Interviewer: The target is a conserved repeat domain protein from Saprospira grandis, possibly a single domain of it.

Target sequence: MQDSSIVVKMEKPRNAAAPTAFTPNNDGNNDRFFIQGDEKVEQVLVFRVYDRWGELVYEGVDLDPNDPQQGWDGSFKGKPMNSGVYAWYAEVLYIDGETAVIKGAVNLLR

The starting design, a 67-residue minibinder: MEKQDEELFEEIEELGEEIEKKPSSEELYHKMAFLEIIYDIAVENDNKEMMEMAKSYIKIIKKKLKQ

Here is the predicted structure of the unmutated complex.
């Protein structure tokens, strides 16, 4: 009797996720916000970040997962964005050819 | 956490005013995508007021996109 409470996604252990916070302060740690994934994640087809007014402040297409250089540095139009909560959306491609949409929020902390 | 949610929720009222200003279709699609994310956050926080507000704005946007 296993816990069935976690079974929902276990038949395809394809984890793609993003952190809940990052600190784009140029100290070399958590300076970029990017999609992370295990070996089943082949590509991030689209990755978008929105500010609190629903305006698009970052977009990437055909990105590699786990690559901070292919992530958001917390700036828009050359200006650092304010600390606060931002919404994000991504579509990921798995190695079996299936795709999924994942989405959430992230705290930009300065 | 509650402070971050409060900040986000205060700004969502301003979003309602932006929707009334007749944004372009592209802008409306982005705002709708944003609101769908807000809805999911509200569900995680069991914030029924925000769930209903996000649903209401999405419905308004869908109506505007149909003309």
């Amino acid at each position: 009797m296993q816990d069935s409470s976690i079974v929902v996604k276990m038949e395809k252990p394809r984890n793609a996720a993003a952190p809940t916070a990052f600190t784009p302060n140029n100290d070399g740690n958590n300076d970029r916000f990017f999609i992370q994934g295990d070996e089943k994640v082949e590509q991030v087809l689209v990755f978008r970040v929105y500010d609190r007014w629903g305006e698009l402040v970052y977009e990437g297409v055909d990105l590699d997962p786990n690559d901070p250089q292919q992530g958001w540095d917390g700036s828009f139009k050359g200006k650092p964005m304010n600390s606060g909560v931002y919404a994000w959306y991504a579509e990921v491609l798995y190695i079996d050819g299936e795709t999924a949409v994942i989405k959430g929020a992230v705290n930009l902390l300065r | 956490m509650e402070k971050q949610d409060e900040e986000l929720f205060e700004e969502i009222e301003e979003l309602g005013e932006e929707i009334e200003k007749k944004p372009s279709s592209e802008e409306l699609y982005h705002k709708m995508a944003f609101l769908e994310i807000i809805y999911d956050i509200a569900v995680e926080n069991d914030n029924k007021e925000m769930m209903e507000m996000a649903k209401s704005y999405i419905k308004i946007i869908k109506k505007k996109l149909k003309q």

What is the site like?

Designer: It combines strand residues, including Tyr50, Val85, Ala87, Tyr89 and Lys103 through Asn107, with loop residues Thr20 and Asp51 through Leu56. All structures and binding outcomes here are computed rather than measured. The starting design cannot be placed reliably on the target.

Interviewer: Consider Asn47 to Asp in a binder loop. Does it raise, lower or preserve binding?

Designer: It raises predicted binding greatly, and this variant becomes the working design. A credible pose emerges, yet Asp47 makes no lasting contact with the target, so any benefit of the added negative charge is presumably indirect.

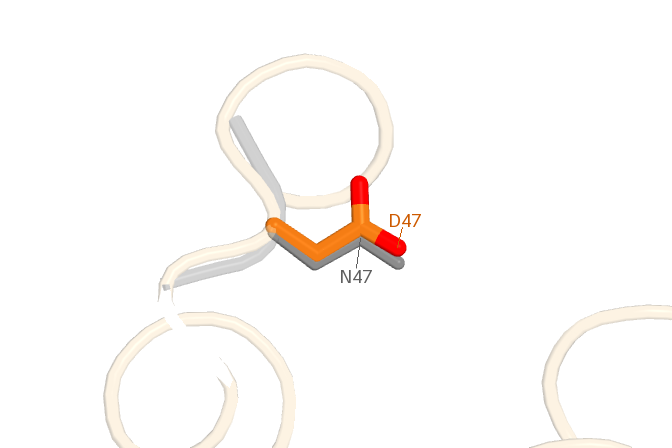
Asn47 to Asp, with the old binder overlaid on the new pose: old side chain gray, new orange, and no target residue (otherwise blue) near enough to draw. The close-ups each come from a single predicted structure, whose polar contacts are dashed; the text goes by what most predictions agree on, which may be fewer bonds.

Interviewer: Suppose we change His30 to Ser in helix 2. What happens?

Designer: Predicted binding falls sharply. His30 rests against the target's Leu56, whereas serine hydrogen-bonds to the backbone of Gly54 and Leu56. The binder's Lys31 also loses its salt bridge to target Glu55. The new bonds apparently cannot make up for these losses.

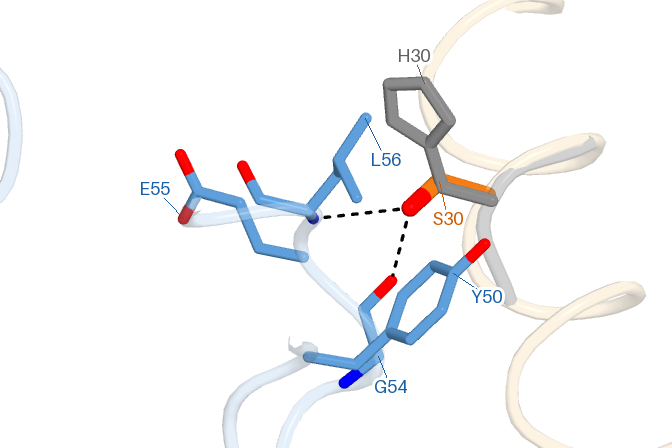
His30 to Ser, with target Tyr50, Gly54, Glu55 and Leu56.

Interviewer: How does Phe34 to Gln, also in helix 2, look?

Designer: Poor: modelled binding is far weaker, with no dependable pose. Phe34 lies against the target's Tyr50, Arg52, Gly54 and Ala87. A flexible, polar glutamine probably cannot fill that space as a flat ring does.

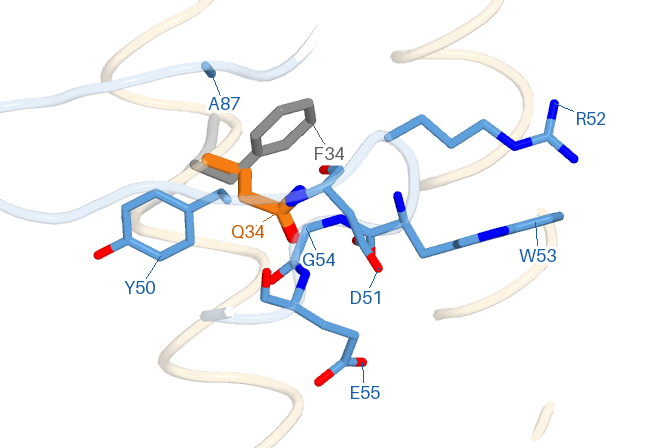
Phe34 to Gln, overlaid on the earlier pose, with target Tyr50 through Glu55 and Ala87.

Interviewer: Does Glu18 to Trp in helix 1 improve recognition?

Designer: No, predicted recognition worsens greatly. Glu18 leans on the target's Trp53, and with tryptophan the placement becomes uncertain. Two aromatic rings can stack, but the geometry here may not allow it.

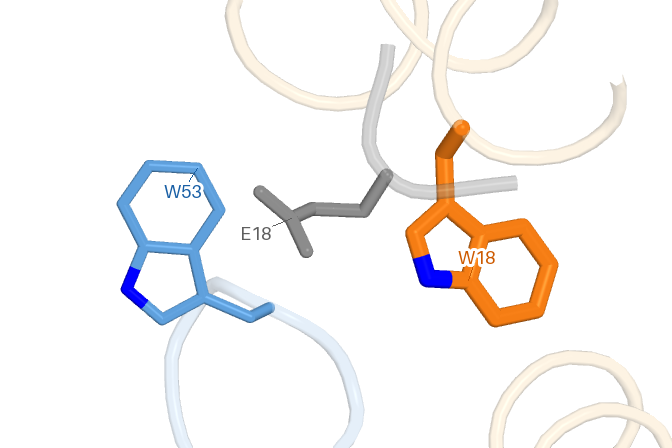
Glu18 to Trp, beside target Trp53.

Interviewer: True or false: combining Gln4 to Arg, Glu11 to Asp and Phe34 to Tyr weakens binding.

Designer: False, predicted binding strengthens, and this becomes the working design. In helix 1, Arg4 keeps glutamine's contacts with target Thr20, Val85 and Ala105, reaches Val106, and hydrogen-bonds to the Ala105 backbone. Asp11 stays against target Arg52 and adds a salt bridge. Tyr34 retains the ring and its neighbors. Since they arrive together, no single substitution can take the credit.

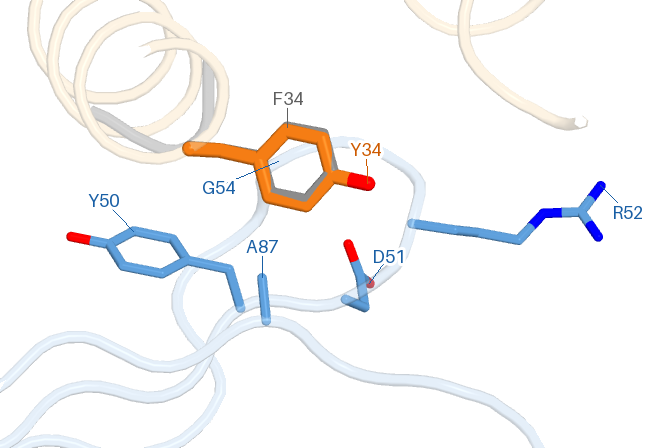
Phe34 to Tyr, with target Tyr50, Asp51, Arg52, Gly54 and Ala87.

Interviewer: Take Glu14 to Val, Glu27 to Asp and Asp40 to Ile together. Which way does binding go?

Designer: Far down, in the prediction, and the pose becomes unreliable. Glu14 in helix 1 only grazes target Arg52 and Trp53. In helix 2, Glu27 sits near the similarly charged target Glu55, while Asp40 forms a salt bridge with target Lys103. Isoleucine cannot form that bridge, a plausible but unisolated cause.

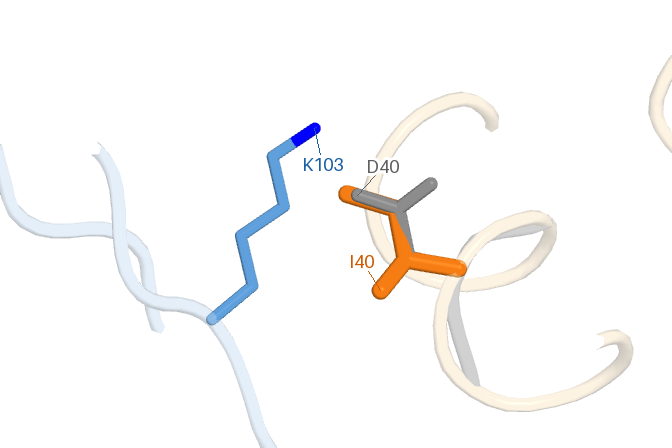
Asp40 to Ile, overlaid on the earlier pose, with target Lys103.

Interviewer: What happens with Glu27 to Tyr alone?

Designer: Computed binding drops steeply. Tyrosine removes the like-charge pairing with target Glu55 and merely brushes it, but the interface rearranges. The binder's Glu7, Leu8 and Glu10 engage target Arg52 as Asp11 loses its packing there, and binder Ala33 and Ile37 come away from target Tyr50 and Trp88, respectively. That shift may cost more than relieving the repulsion gains.

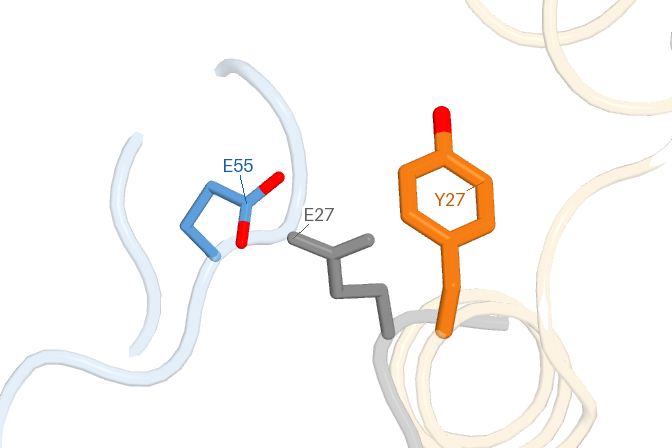
Glu27 to Tyr, beside target Glu55.

Interviewer: How does Glu14 to Tyr look?

Designer: Unfavorable, with much weaker predicted binding. Tyrosine makes fuller contact with target Trp53 than glutamate does, but the binder's Arg4 loses Thr20 and Ala105, hydrogen bond included. A local gain seems to unsettle the start of the helix.

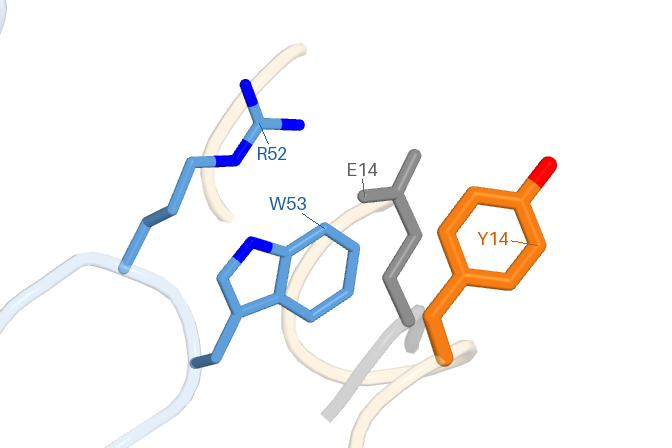
Glu14 to Tyr, with target Arg52 and Trp53.

Interviewer: Does combining Asp11 to Lys, Glu14 to Tyr and Lys31 to Gly improve recognition?

Designer: No, it is predicted to be far worse, with no settled pose. Lys11 would put a positive charge by target Arg52. Lys31, in helix 2, hydrogen-bonds to the target backbone at Trp53 and Gly54 and pairs with Glu55; glycine gives up that side chain and tends to loosen helices. Tyr14 is already unfavorable alone, so the blame cannot be apportioned.

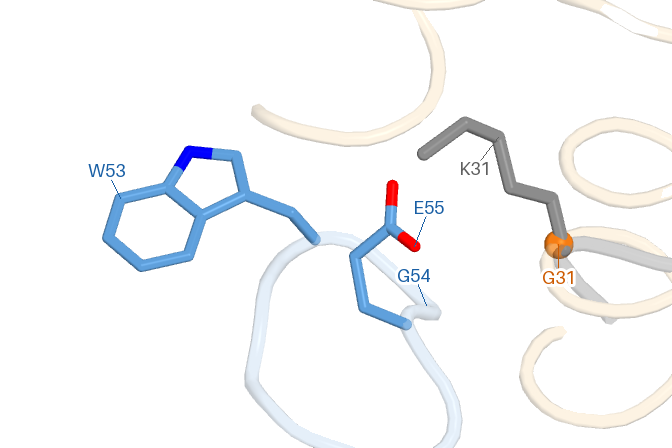
Lys31 to Gly, overlaid on the earlier pose, with target Trp53, Gly54 and Glu55.

Interviewer: True or false: His30 to Ile weakens binding.

Designer: True, modelled binding is much weaker and the placement doubtful. In the working design, His30 touches both Tyr50 and Leu56 of the target. Neither small, polar serine nor branched, nonpolar isoleucine replaces it, suggesting that its flat ring matters.

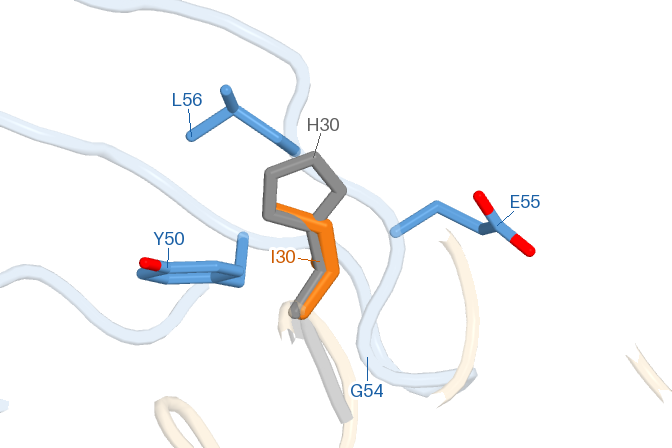
His30 to Ile, overlaid on the earlier pose, with target Tyr50, Gly54, Glu55 and Leu56.

Interviewer: Consider Glu18 to Arg, Glu27 to Asp and Lys31 to Pro. Higher, lower or unchanged?

Designer: Predicted binding is much lower. Arg18 still meets target Trp53, and Asp27 has no persistent partner. Pro31 just skims target Gly54, without lysine's hydrogen bonds or salt bridge, and binder Arg4 loses much of its hold. Helix-disrupting proline is a likely contributor, though it is not tested alone.

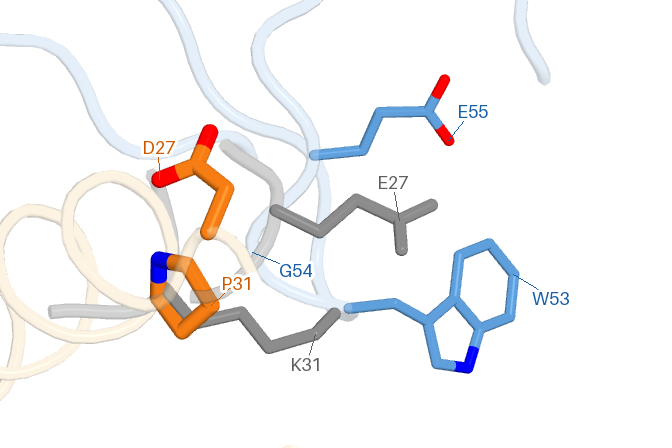
Lys31 to Pro and Glu27 to Asp, with target Trp53, Gly54 and Glu55.

Interviewer: Suppose we introduce Asp11 to Gln. What follows?

Designer: Predicted binding decreases. Neutral glutamine still touches target Arg52 but cannot form the salt bridge, and binder Arg4 loses Thr20, Val85 and its hydrogen bond to Ala105. The charge pair probably helps position helix 1.

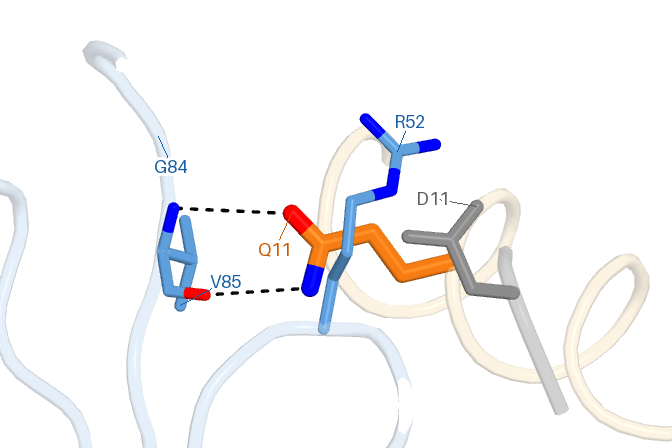
Asp11 to Gln, with target Arg52, Gly84 and Val85.

Interviewer: How do Arg4 to Leu, Asp5 to Ser and Asp40 to Met look together?

Designer: Poor: expected binding deteriorates greatly, and no trustworthy pose remains. Leucine lacks arginine's side-chain hydrogen-bond donors, and methionine cannot pair with the charge of target Lys103. Asp5, in helix 1, only grazes target Ala105. The other two substitutions therefore seem likelier causes, though none is isolated.

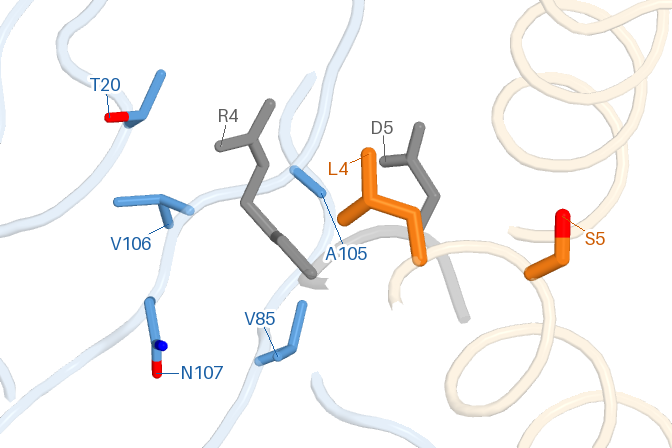
Arg4 to Leu and Asp5 to Ser, overlaid on the earlier pose, with target Thr20, Val85, Ala105, Val106 and Asn107.

Interviewer: Does Glu18 to Phe improve recognition?

Designer: No, computed recognition falls a long way. Glutamate's contact with target Trp53 gives way to an uncertain pose, as with tryptophan. This position seems to tolerate aromatic rings poorly.

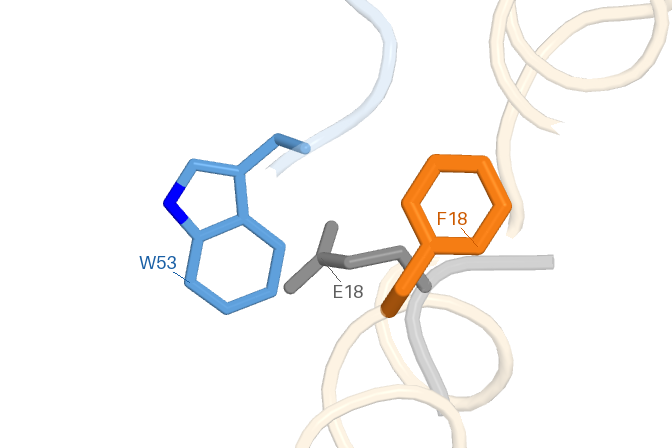
Glu18 to Phe, beside target Trp53.

Interviewer: True or false: Glu6 to Arg in helix 1 weakens binding.

Designer: False, predicted binding improves, and this becomes the working design. Neither side chain steadily touches the target, and binder Ile37 even loses contact with target Trp88, so the contacts do not explain it. Arginine might ease repulsion within this very acidic helix.

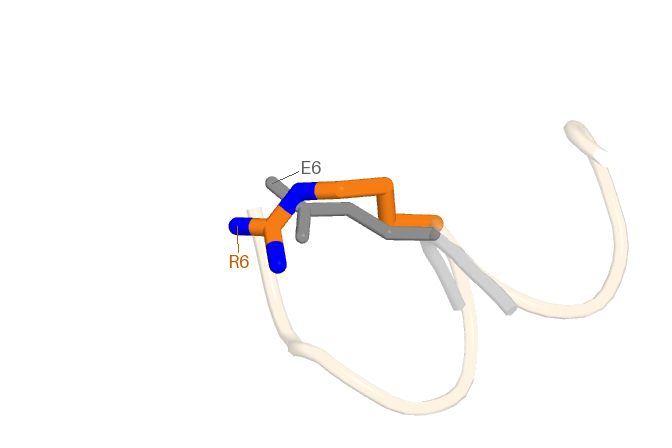
Glu6 to Arg, with no target residue near enough to draw.

Interviewer: Consider Met50 to Leu in the binder's helix 3. What does it do to binding?

Designer: It lowers predicted binding. Neither residue holds a contact with the target, but the interface shifts. Binder His30, Ile37 and Ile41 gain target Tyr50, Trp88 and Ala105, respectively, while Arg4 loses Thr20 and Ala105. Altered packing within the binder may be responsible.

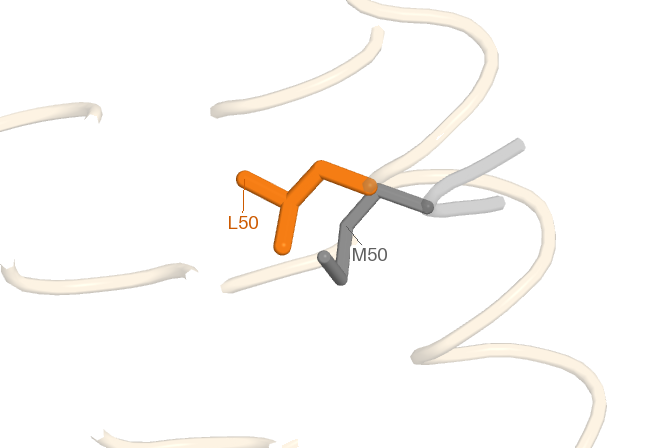
Met50 to Leu, with no target residue near enough to draw.

Interviewer: Which design comes out best overall?

Designer: The one carrying Gln4 to Arg, Glu6 to Arg, Glu11 to Asp, Phe34 to Tyr and Asn47 to Asp. Its predicted binding far exceeds the starting design's, and its interface is modelled with confidence.

Final sequence: MEKRDRELFEDIEELGEEIEKKPSSEELYHKMAYLEIIYDIAVENDDKEMMEMAKSYIKIIKKKLKQ

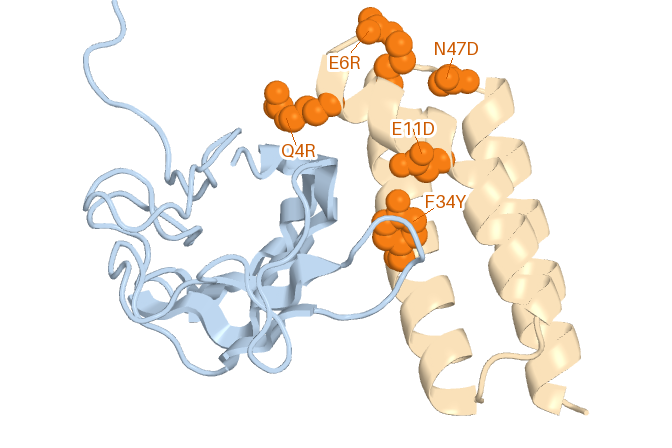
The final complex, target pale blue and binder pale orange, with side chains that differ from the start as orange spheres.

Interviewer: What does this target want from a binder?

Designer: The predictions favor rings at binder positions 30 and 34: histidine against target Leu56, and tyrosine or phenylalanine amid Tyr50, Arg52, Gly54 and Ala87. Nonpolar Leu8, Leu15, Ile37 and Ile41 on the binder extend the packing.

Around these, they favor complementary charges: binder Asp11 and Glu14 with target Arg52, Lys31 with Glu55, and Asp40 with Lys103, although the evidence for Lys31 and Asp40 comes from combined substitutions. Binder Arg4 hydrogen-bonds to the target's Ala105 backbone, a bond that several variants with weaker predicted binding lose. Away from the interface, Asp47, Arg6 and Met50 are preferred.

The predictions argue against aromatics at binder positions 14, 18 and 27, against removing the rings or neutralizing Asp11, and, less certainly, against glycine or proline at 31. A new contact in one place can cost established ones elsewhere.